Biochemist: The target is the bacterial endoribonuclease YbeY: MLKINFNKRVKCSWTSGRIKKVFNIISSRIKISGELEINIVGEKEIKDLNFRYRKKNKVTDVLSFAWQEDSVVKTKNLGQIYICYPQIERQAKEFKVLVEEEFVRMLTHGFLHIIGYNHEKNKDAKKMFKIQEEVVGEVFKN

The starting nanobody, numbered sequentially along its chain, is: QVQLVETGGGLVQPGGSLRLSCTASGFTLSIYRITWYRQAPGKQRELVAVINDSGNKTNYTDSVRGRFTISRDNTKNMVYLQMNSLKPEDTAVYYCNVYPSGSWGQGTQVTVSS

This is the structural model for those sequences.
């Protein structure tokens, strides 16, 4: 069971309940448990984080910080995801998709990185992006 | 990271046409959303066109809309930028990249000059 800690520092329509519905769909495909922190932030905050932890002085859409389990701590903390909502809005406009669709895409992308997916090799990228787009499709299929 | 290679630039007169090509070695482009950017001397890199993974959704910056066409052939692992009715202000180095990010290549120079 995933436990979601949700923090919103910019104005947007996302709520803890909407986030939990997305993770119910993700959990039907990927069996994982633990605690996950999700932060919706603005451009200044994500640019500062990107510079501090990635040495890139620019805005980005999502940052994921996976947390390795400390041998002294028995709780499973998976890590933190930071999503820049203004950047998601721009990406959605550029690619002519709904903002909510692009948000779910980037949230899923960030989560897959937390649990060990990557896109460094072609095989790994194909696997990761397949799961990502299946989740997006299911969330908006009703 | 995926790095793309751009070809097809050159010198053309105003009103002329060029077709730029974009490909990658060892990566299947059909899973990626692709962008074209350009950078003129002394200016910031700017978005020109985007295309989604299947190729059925595209978008353009206003200054090129109606003159440029982005397309893809996933069976050939290629993305293209057809540039028609070229103007001197289109002079720039053109780059393709995967969205949201990949490594920038060297780009291909387009020069529109009489």
């Amino acid at each position: 069971m995933l436990k979601i800690n949700f923090n919103k520092r910019v104005k947007c329509s996302w709520t803890s309940g909407r986030i939990k519905k997305v993770f119910n769909i993700i959990s039907s495909r990927i069996k994982i448990s633990g605690e996950l922190e999700i932060n919706i932030v603005g451009e200044k905050e994500i640019k500062d984080l990107n510079f501090r932890y990635r040495k890139k002085n620019k805005v980005t859409d999502v940052l994921s910080f996976a947390w390795q389990e400390d041998s002294v701590v028995k709780t499973k903390n998976l890590g933190q995801i930071y999503i820049c909502y203004p950047q998601i809005e721009r990406q959605a406009k550029e690619f002519k998709v709904l903002v909510e669709e692009e948000f779910v895409r980037m949230l899923t992308h960030g989560f897959l990185h937390i649990i060990g997916y990557n896109h460094e090799k072609n095989k790994d990228a194909k696997k990761m992006f397949k799961i990502q787009e299946e989740v997006v499709g299911e969330v908006f299929k009703n | 990271q995926v790095q793309l290679v751009e070809t097809g630039g050159g010198l053309v007169q105003p009103g002329g046409s060029l077709r730029l090509s974009c490909t990658a070695s060892g990566f299947t482009l059909s899973i990626y959303r692709i962008t074209w950017y350009r950078q003129a001397p002394g200016k910031q890199r700017e978005l020109v066109a985007v295309i989604n993974d299947s190729g059925n959704k595209t978008n353009y910056t206003d200054s090129v809309r109606g003159r440029f066409t982005i397309s893809r052939d996933n069976t050939k692992n290629m993305v293209y930028l057809q540039m028609n009715s070229l103007k001197p202000e289109d002079t720039a180095v053109y780059y393709c990249n995967v969205y949201p990010s990949g490594s920038w290549g060297q780009g291909t120079q387009v020069t529109v000059s009489s």

How does it sit?

Structural biologist: On a largely helical surface. In CDR1, T28 hydrogen-bonds to target N122, while I31 and Y32 rest against target F129. Binder R33, V50 and Y99 gather around target F95, with R33 also forming a salt bridge to target E102. All structures and outcomes here are computed, not measured.

Biochemist: The first trial is V50A, in CDR2, where valine lies against target F95. What happens?

Structural biologist: Predicted affinity increases greatly, making this the baseline. Alanine still touches F95, and binder K57 and P100 now reach target K96 and H109, respectively. The smaller side chain probably lets the nanobody settle closer.

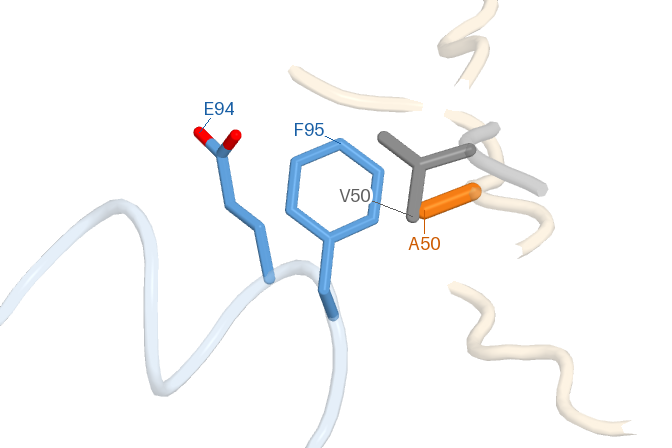
V50A beside target E94 and F95, with the old side chain gray, the new one orange and target residues blue. Dashes in these pictures mark polar contacts in a single prediction; the text counts only contacts that most of the models share.

Biochemist: What about I31V/R33Q/I51G/Y99I? I31 touches target A125, K126 and F129, R33 pairs with E102, I51 grazes F95, and Y99 contacts Q91, E94 and F95.

Structural biologist: That is expected to reduce affinity sharply, and no reliable binding arrangement emerges. Losing both a charge and an aromatic ring near F95 may be costly, but the mutations can't be separated.

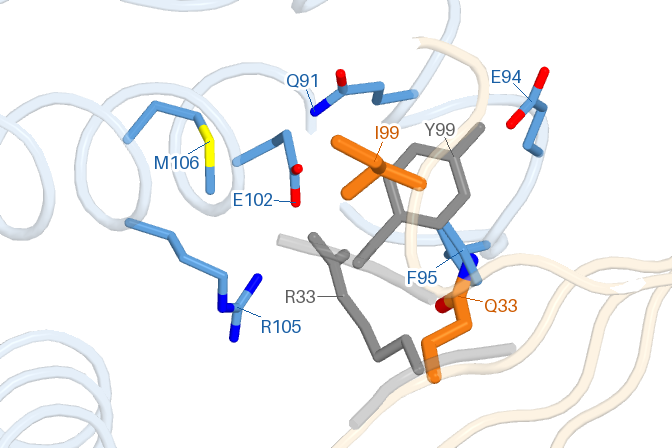
R33Q and Y99I, overlaid on the earlier pose, with target Q91, E94, F95, E102 and R105.

Biochemist: Next is F27N/D53R/Y99H. F27 lies along target E120, K121 and N122, D53 has no stable partner, and Y99 hydrogen-bonds to E94.

Structural biologist: Predicted affinity decreases. N27 only skims the target, and H99 keeps F95 but loses Q91 and E94. R53 forms a salt bridge with target E133, though near the similarly charged R105. The losses seem to outweigh that gain.

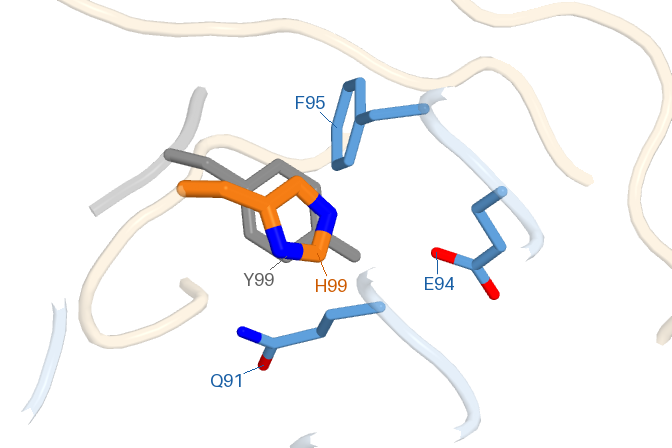
Y99H with target Q91, E94 and F95.

Biochemist: And I31L alone, where isoleucine meets target A125, K126 and F129?

Structural biologist: Predicted affinity is essentially unchanged, so the baseline stays. Leucine covers the same residues, as suits a similarly sized hydrophobic group. Binder Y37 gains target E94, while F27 loses E120.

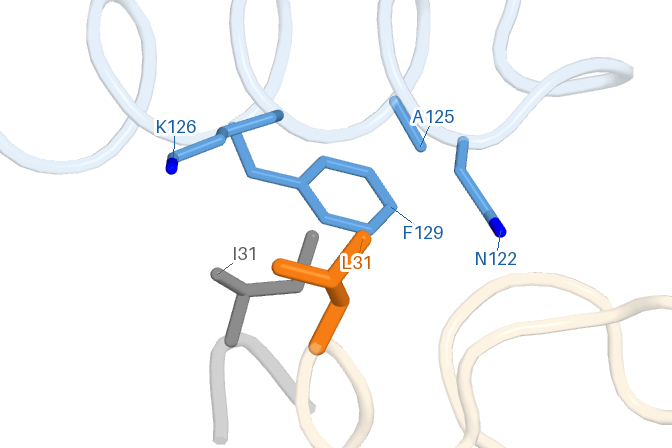
I31L with target N122, A125, K126 and F129.

Biochemist: What does T28R do? The threonine has backbone and side-chain hydrogen bonds with target N122.

Structural biologist: Predicted affinity decreases steeply, and the nanobody has no dependable placement. Arginine probably can't reproduce the short hydroxyl's bond, and it may bring positive charge near target K126.

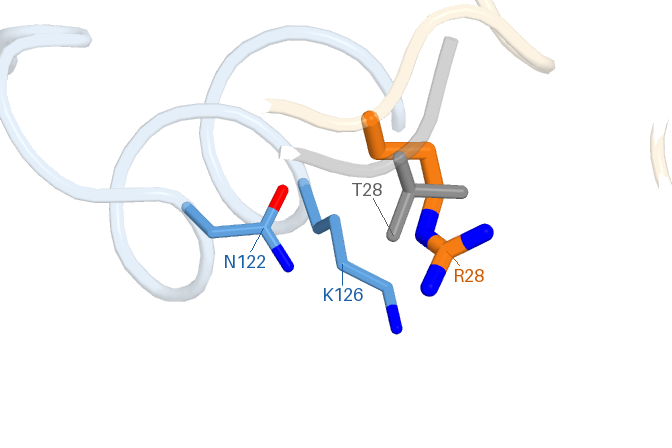
T28R, overlaid on the earlier pose, with target N122 and K126.

Biochemist: Then I31L/I34M/Y99H? I31 sits by target F129, I34 brushes F95, and Y99 meets Q91, E94 and F95.

Structural biologist: No real change in affinity is expected, and the baseline stands. L31 keeps isoleucine's partners, M34 stays marginal, and H99 retains only F95. Tyrosine's bond to E94 appears dispensable in this combination.

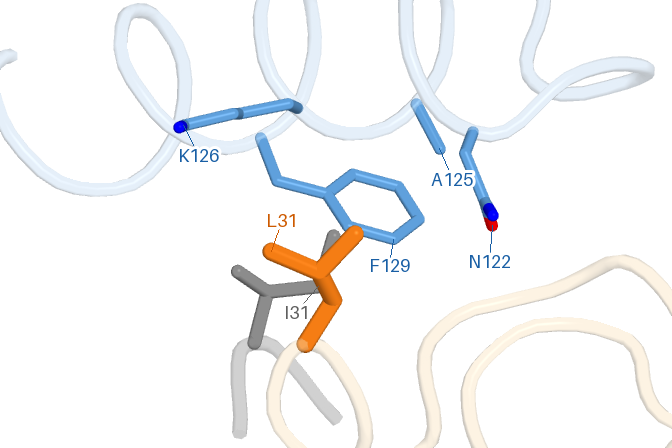
I31L in this combination, with target N122, A125, K126 and F129.

Biochemist: How about F27N/I31L/Y99H/S101G? F27 lines target E120 through N122, I31 meets F129 and Y99 meets F95. S101, in CDR3, is just within reach of D61 and H119.

Structural biologist: This set is expected to enhance affinity, and it becomes the baseline. H99 touches Q91 and F95, L31 touches K126 and F129, and N27 and G101 make only faint contact. Glycine may help CDR3 adjust, but the contacts don't explain the gain, and no mutation can take sole credit.

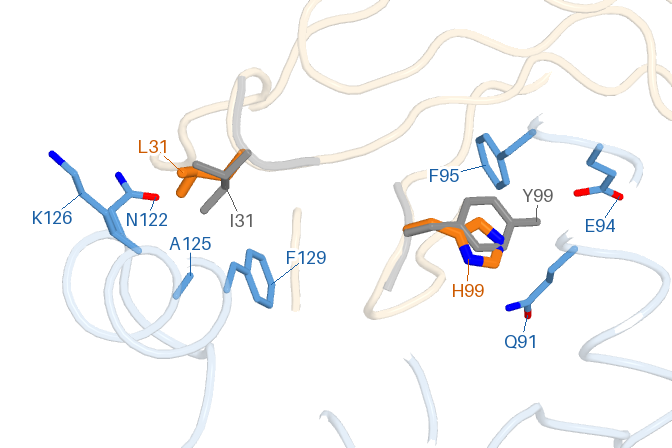
Y99H and I31L with target Q91, E94, F95, N122, A125, K126 and F129.

Biochemist: Now N27T/I51Y/T58D. All are peripheral: N27 near target E120 and N122, I51 near F95, and T58 near K96.

Structural biologist: There is a large decrease in predicted affinity. T27 has no steady partner, Y51 and D58 remain marginal, and binder K57 and N59 lose hydrogen bonds to the backbone of target K96 and K93. Perhaps the bulky tyrosine shifts CDR2, though it isn't tested alone.

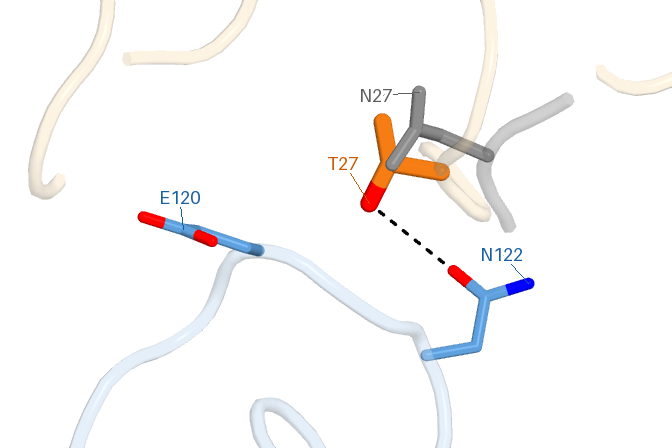
N27T with target E120 and N122.

Biochemist: What of G101F, where glycine hardly reaches target H119?

Structural biologist: It is expected to reduce affinity. The ring merely brushes target T60, D61, Q87 and Q91. These polar neighbours probably offer too little to repay the lost flexibility.

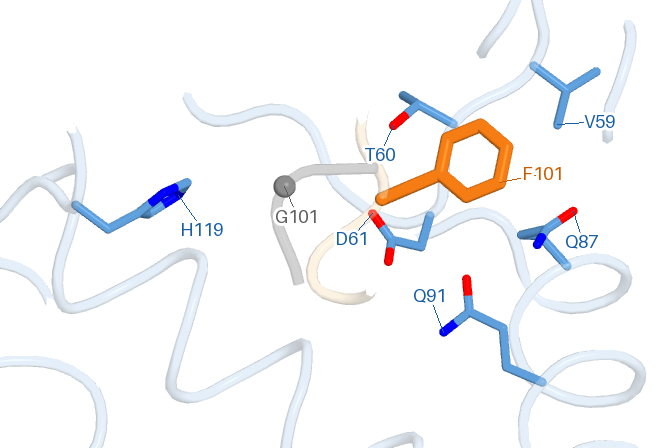
G101F with target V59, T60, D61, Q87, Q91 and H119.

Biochemist: Take G26Q/I34Y/P100Y. The backbone of G26 bonds to target N122, I34 skims F95, and P100 rests on H109 and F129.

Structural biologist: Predicted affinity decreases. Y100 keeps proline's partners, adds target R105 and M106, and hydrogen-bonds to D61 and Q132, while Y34 stays marginal. However, the bond from position 26 to N122 disappears, as does one from T28. The extra contacts apparently don't make up for a loosened CDR1.

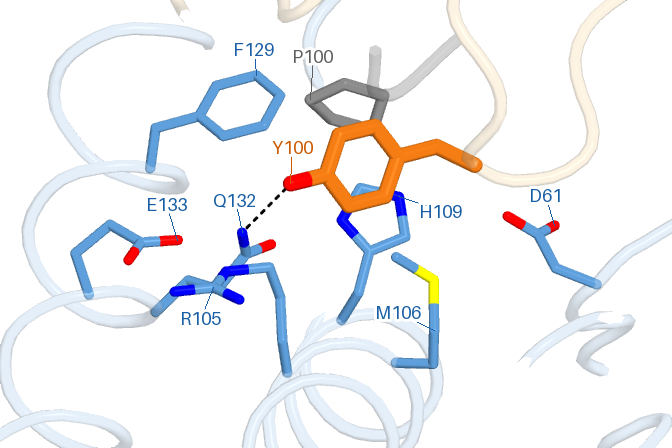
P100Y with target D61, R105, M106, H109, F129, Q132 and E133.

Biochemist: And D53R/N56D/T58Q in CDR2? D53 and N56 have no lasting target contact, and T58 grazes K96.

Structural biologist: Predicted affinity increases, giving a new baseline. R53 lies against target E133, D56 remains free, and Q58 stays at the edge of K96. Replacing an acid with a base near glutamate plausibly helps, but D53R also appears in an earlier unfavorable set, so the credit stays with the combination.

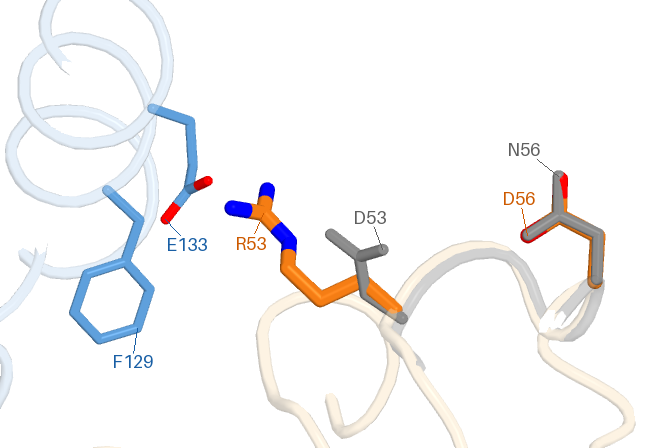
D53R and N56D with target F129 and E133.

Biochemist: Next comes T28H/L31E/R33V. T28 bonds to target N122, L31 covers A125, K126 and F129, and R33 touches F95 and pairs with E102.

Structural biologist: A large reduction in affinity is expected, with no trustworthy pose. The set removes a hydroxyl, puts charge on a hydrophobic patch and gives up the salt bridge. Any of these could be responsible.

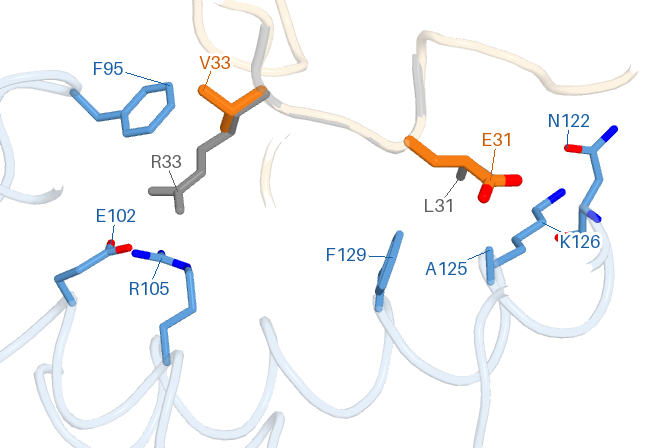
L31E and R33V, overlaid on the earlier pose, with target F95, E102, R105, N122, A125, K126 and F129.

Biochemist: What about L31V alone, on that same A125, K126 and F129 patch?

Structural biologist: Predicted affinity decreases. Valine keeps K126 and F129 but no longer reaches A125. Since isoleucine and leucine are roughly interchangeable, valine is probably just too small.

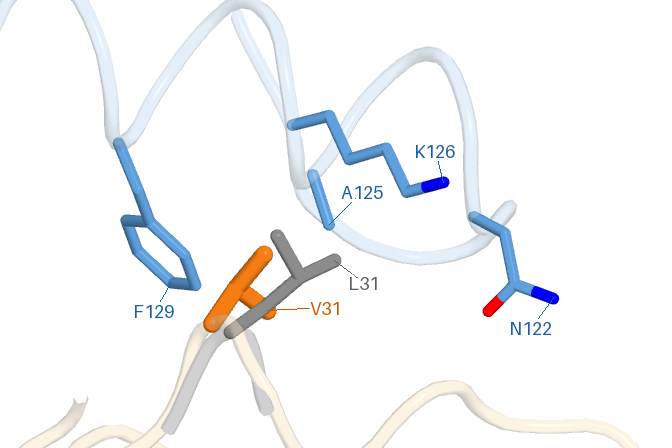
L31V with target N122, A125, K126 and F129.

Biochemist: Consider L31Q/N59K/H99D. L31 sits on that patch, and N59 bonds to the backbone of target K93 and E94 while touching K96. H99 now bonds to D61 and Q91 and touches F95 and M106.

Structural biologist: Predicted affinity decreases drastically, and no convincing complex forms. Each mutation is suspect: a polar group on a hydrophobic patch, a lysine among target lysines, and an acid beside target D61.

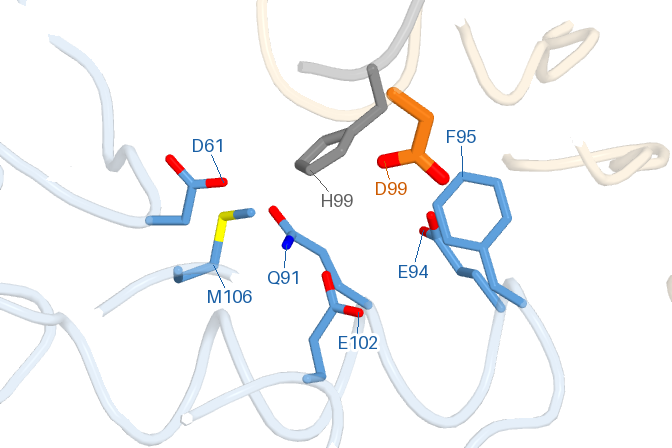
H99D, overlaid on the earlier pose, with target D61, Q91, E94, F95, E102 and M106.

Biochemist: G26A adds only a methyl, where glycine's backbone bonds to target N122. Does it matter?

Structural biologist: It is expected to reduce affinity greatly. A26 and T28 no longer hydrogen-bond to N122, although N27's backbone now does, and H99 loses its bond to target D61. Glycine probably permits a loop shape that alanine disfavors, which also fits the bonds lost in the G26Q set.

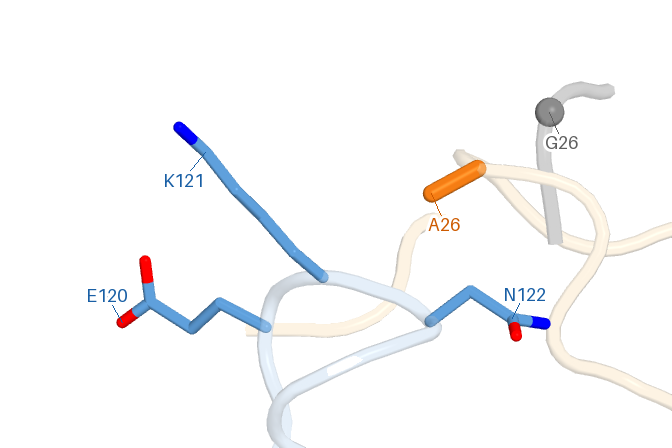
G26A with target E120, K121 and N122.

Biochemist: Then T28G/Y32R/H99N? T28 bonds to target N122, Y32 leans on F129, and H99 spans D61, Q91, F95 and M106.

Structural biologist: The decrease in predicted affinity is large, and the placement becomes uncertain. A hydroxyl and two rings go together, likely weakening several anchors at once.

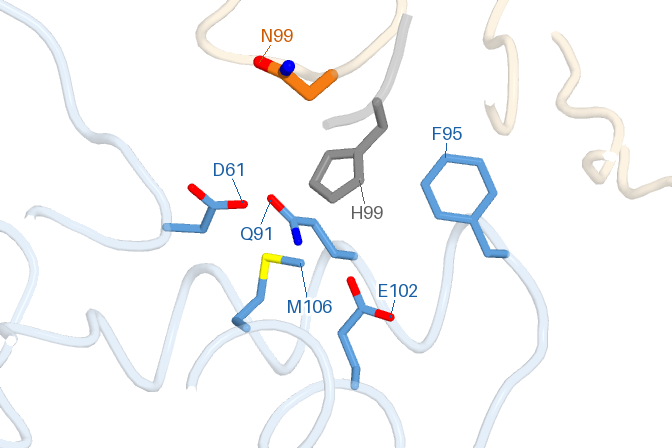
H99N, overlaid on the earlier pose, with target D61, Q91, F95, E102 and M106.

Biochemist: How does P100T fare, given that proline rests on target H109 and F129?

Structural biologist: Predicted affinity decreases substantially. Threonine keeps only H109. Neighbouring H99 loses target D61 and M106 and bonds to E94 instead, a bond it also makes in the P100Y set. Proline may therefore both cover F129 and orient H99.

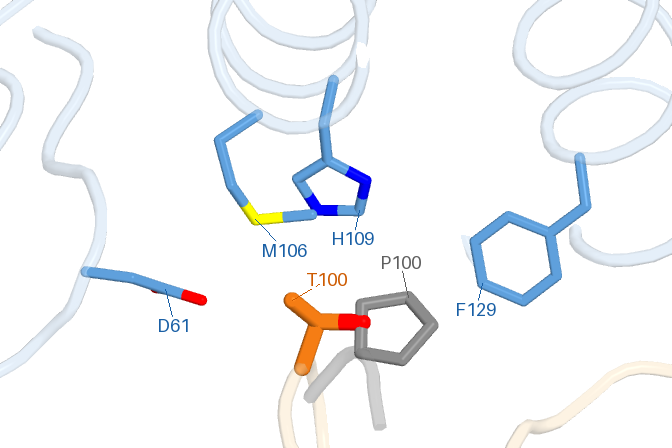
P100T with target D61, M106, H109 and F129.

Biochemist: And N27Y/R33N/I34M? N27 skims target E120 and N122, R33 meets F95 and E102, and I34 grazes F95.

Structural biologist: This is expected to reduce affinity strongly. Y27 and M34 stay marginal, and N33 keeps F95 without the salt bridge. Hydrogen bonds from binder G26 to N122, and from Y37 and N59 to E94, also vanish. The missing charge is a plausible cause, though R33 is never changed alone.

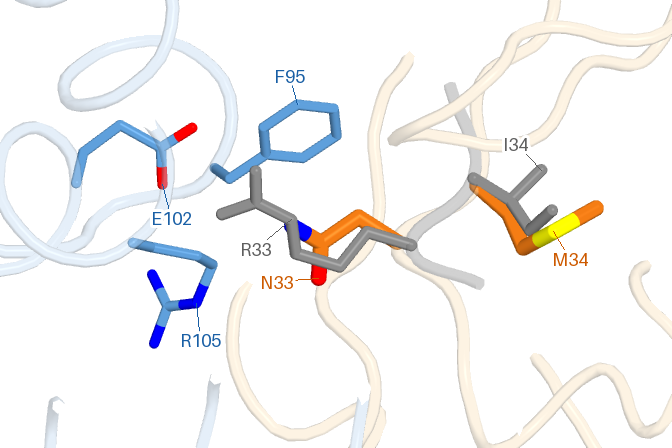
R33N and I34M with target F95, E102 and R105.

Biochemist: Which design comes out best overall?

Structural biologist: The one combining V50A, F27N/I31L/Y99H/S101G and D53R/N56D/T58Q. Its predicted affinity is far above the start's, and its interface is modelled with confidence: QVQLVETGGGLVQPGGSLRLSCTASGNTLSLYRITWYRQAPGKQRELVAAINRSGDKQNYTDSVRGRFTISRDNTKNMVYLQMNSLKPEDTAVYYCNVHPGGSWGQGTQVTVSS

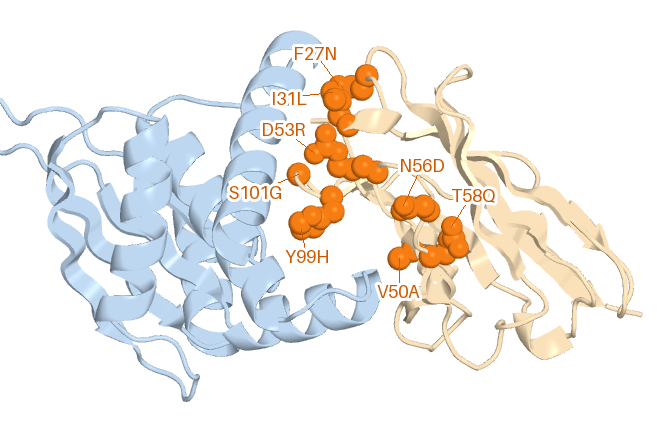
The whole final complex, with the target pale blue, the binder pale orange and side chains differing from the start as orange spheres.

Biochemist: So what does this target want from a binder?

Structural biologist: The predictions favor a close fit around target F95 and F129. At F95, that means a small alanine at binder position 50 and a ring at 99, where histidine can also bond to target D61 and Q91. At F129, it means leucine or isoleucine at 31 and proline at 100, alongside Y32. Binder G26 and T28 secure target N122.

With less certainty, because they change only in combinations, the predictions favor arginine at 33 facing target E102, arginine at 53 near E133, and asparagine at 59 against the backbone of K93 and E94.

They argue against even a methyl at 26, arginine at 28, a smaller side chain at 31, threonine at 100 and a bulky ring at 101. Polar groups at 31 and an acid at 99 also look risky, as does gaining contacts at the expense of the hydrogen bonds to N122.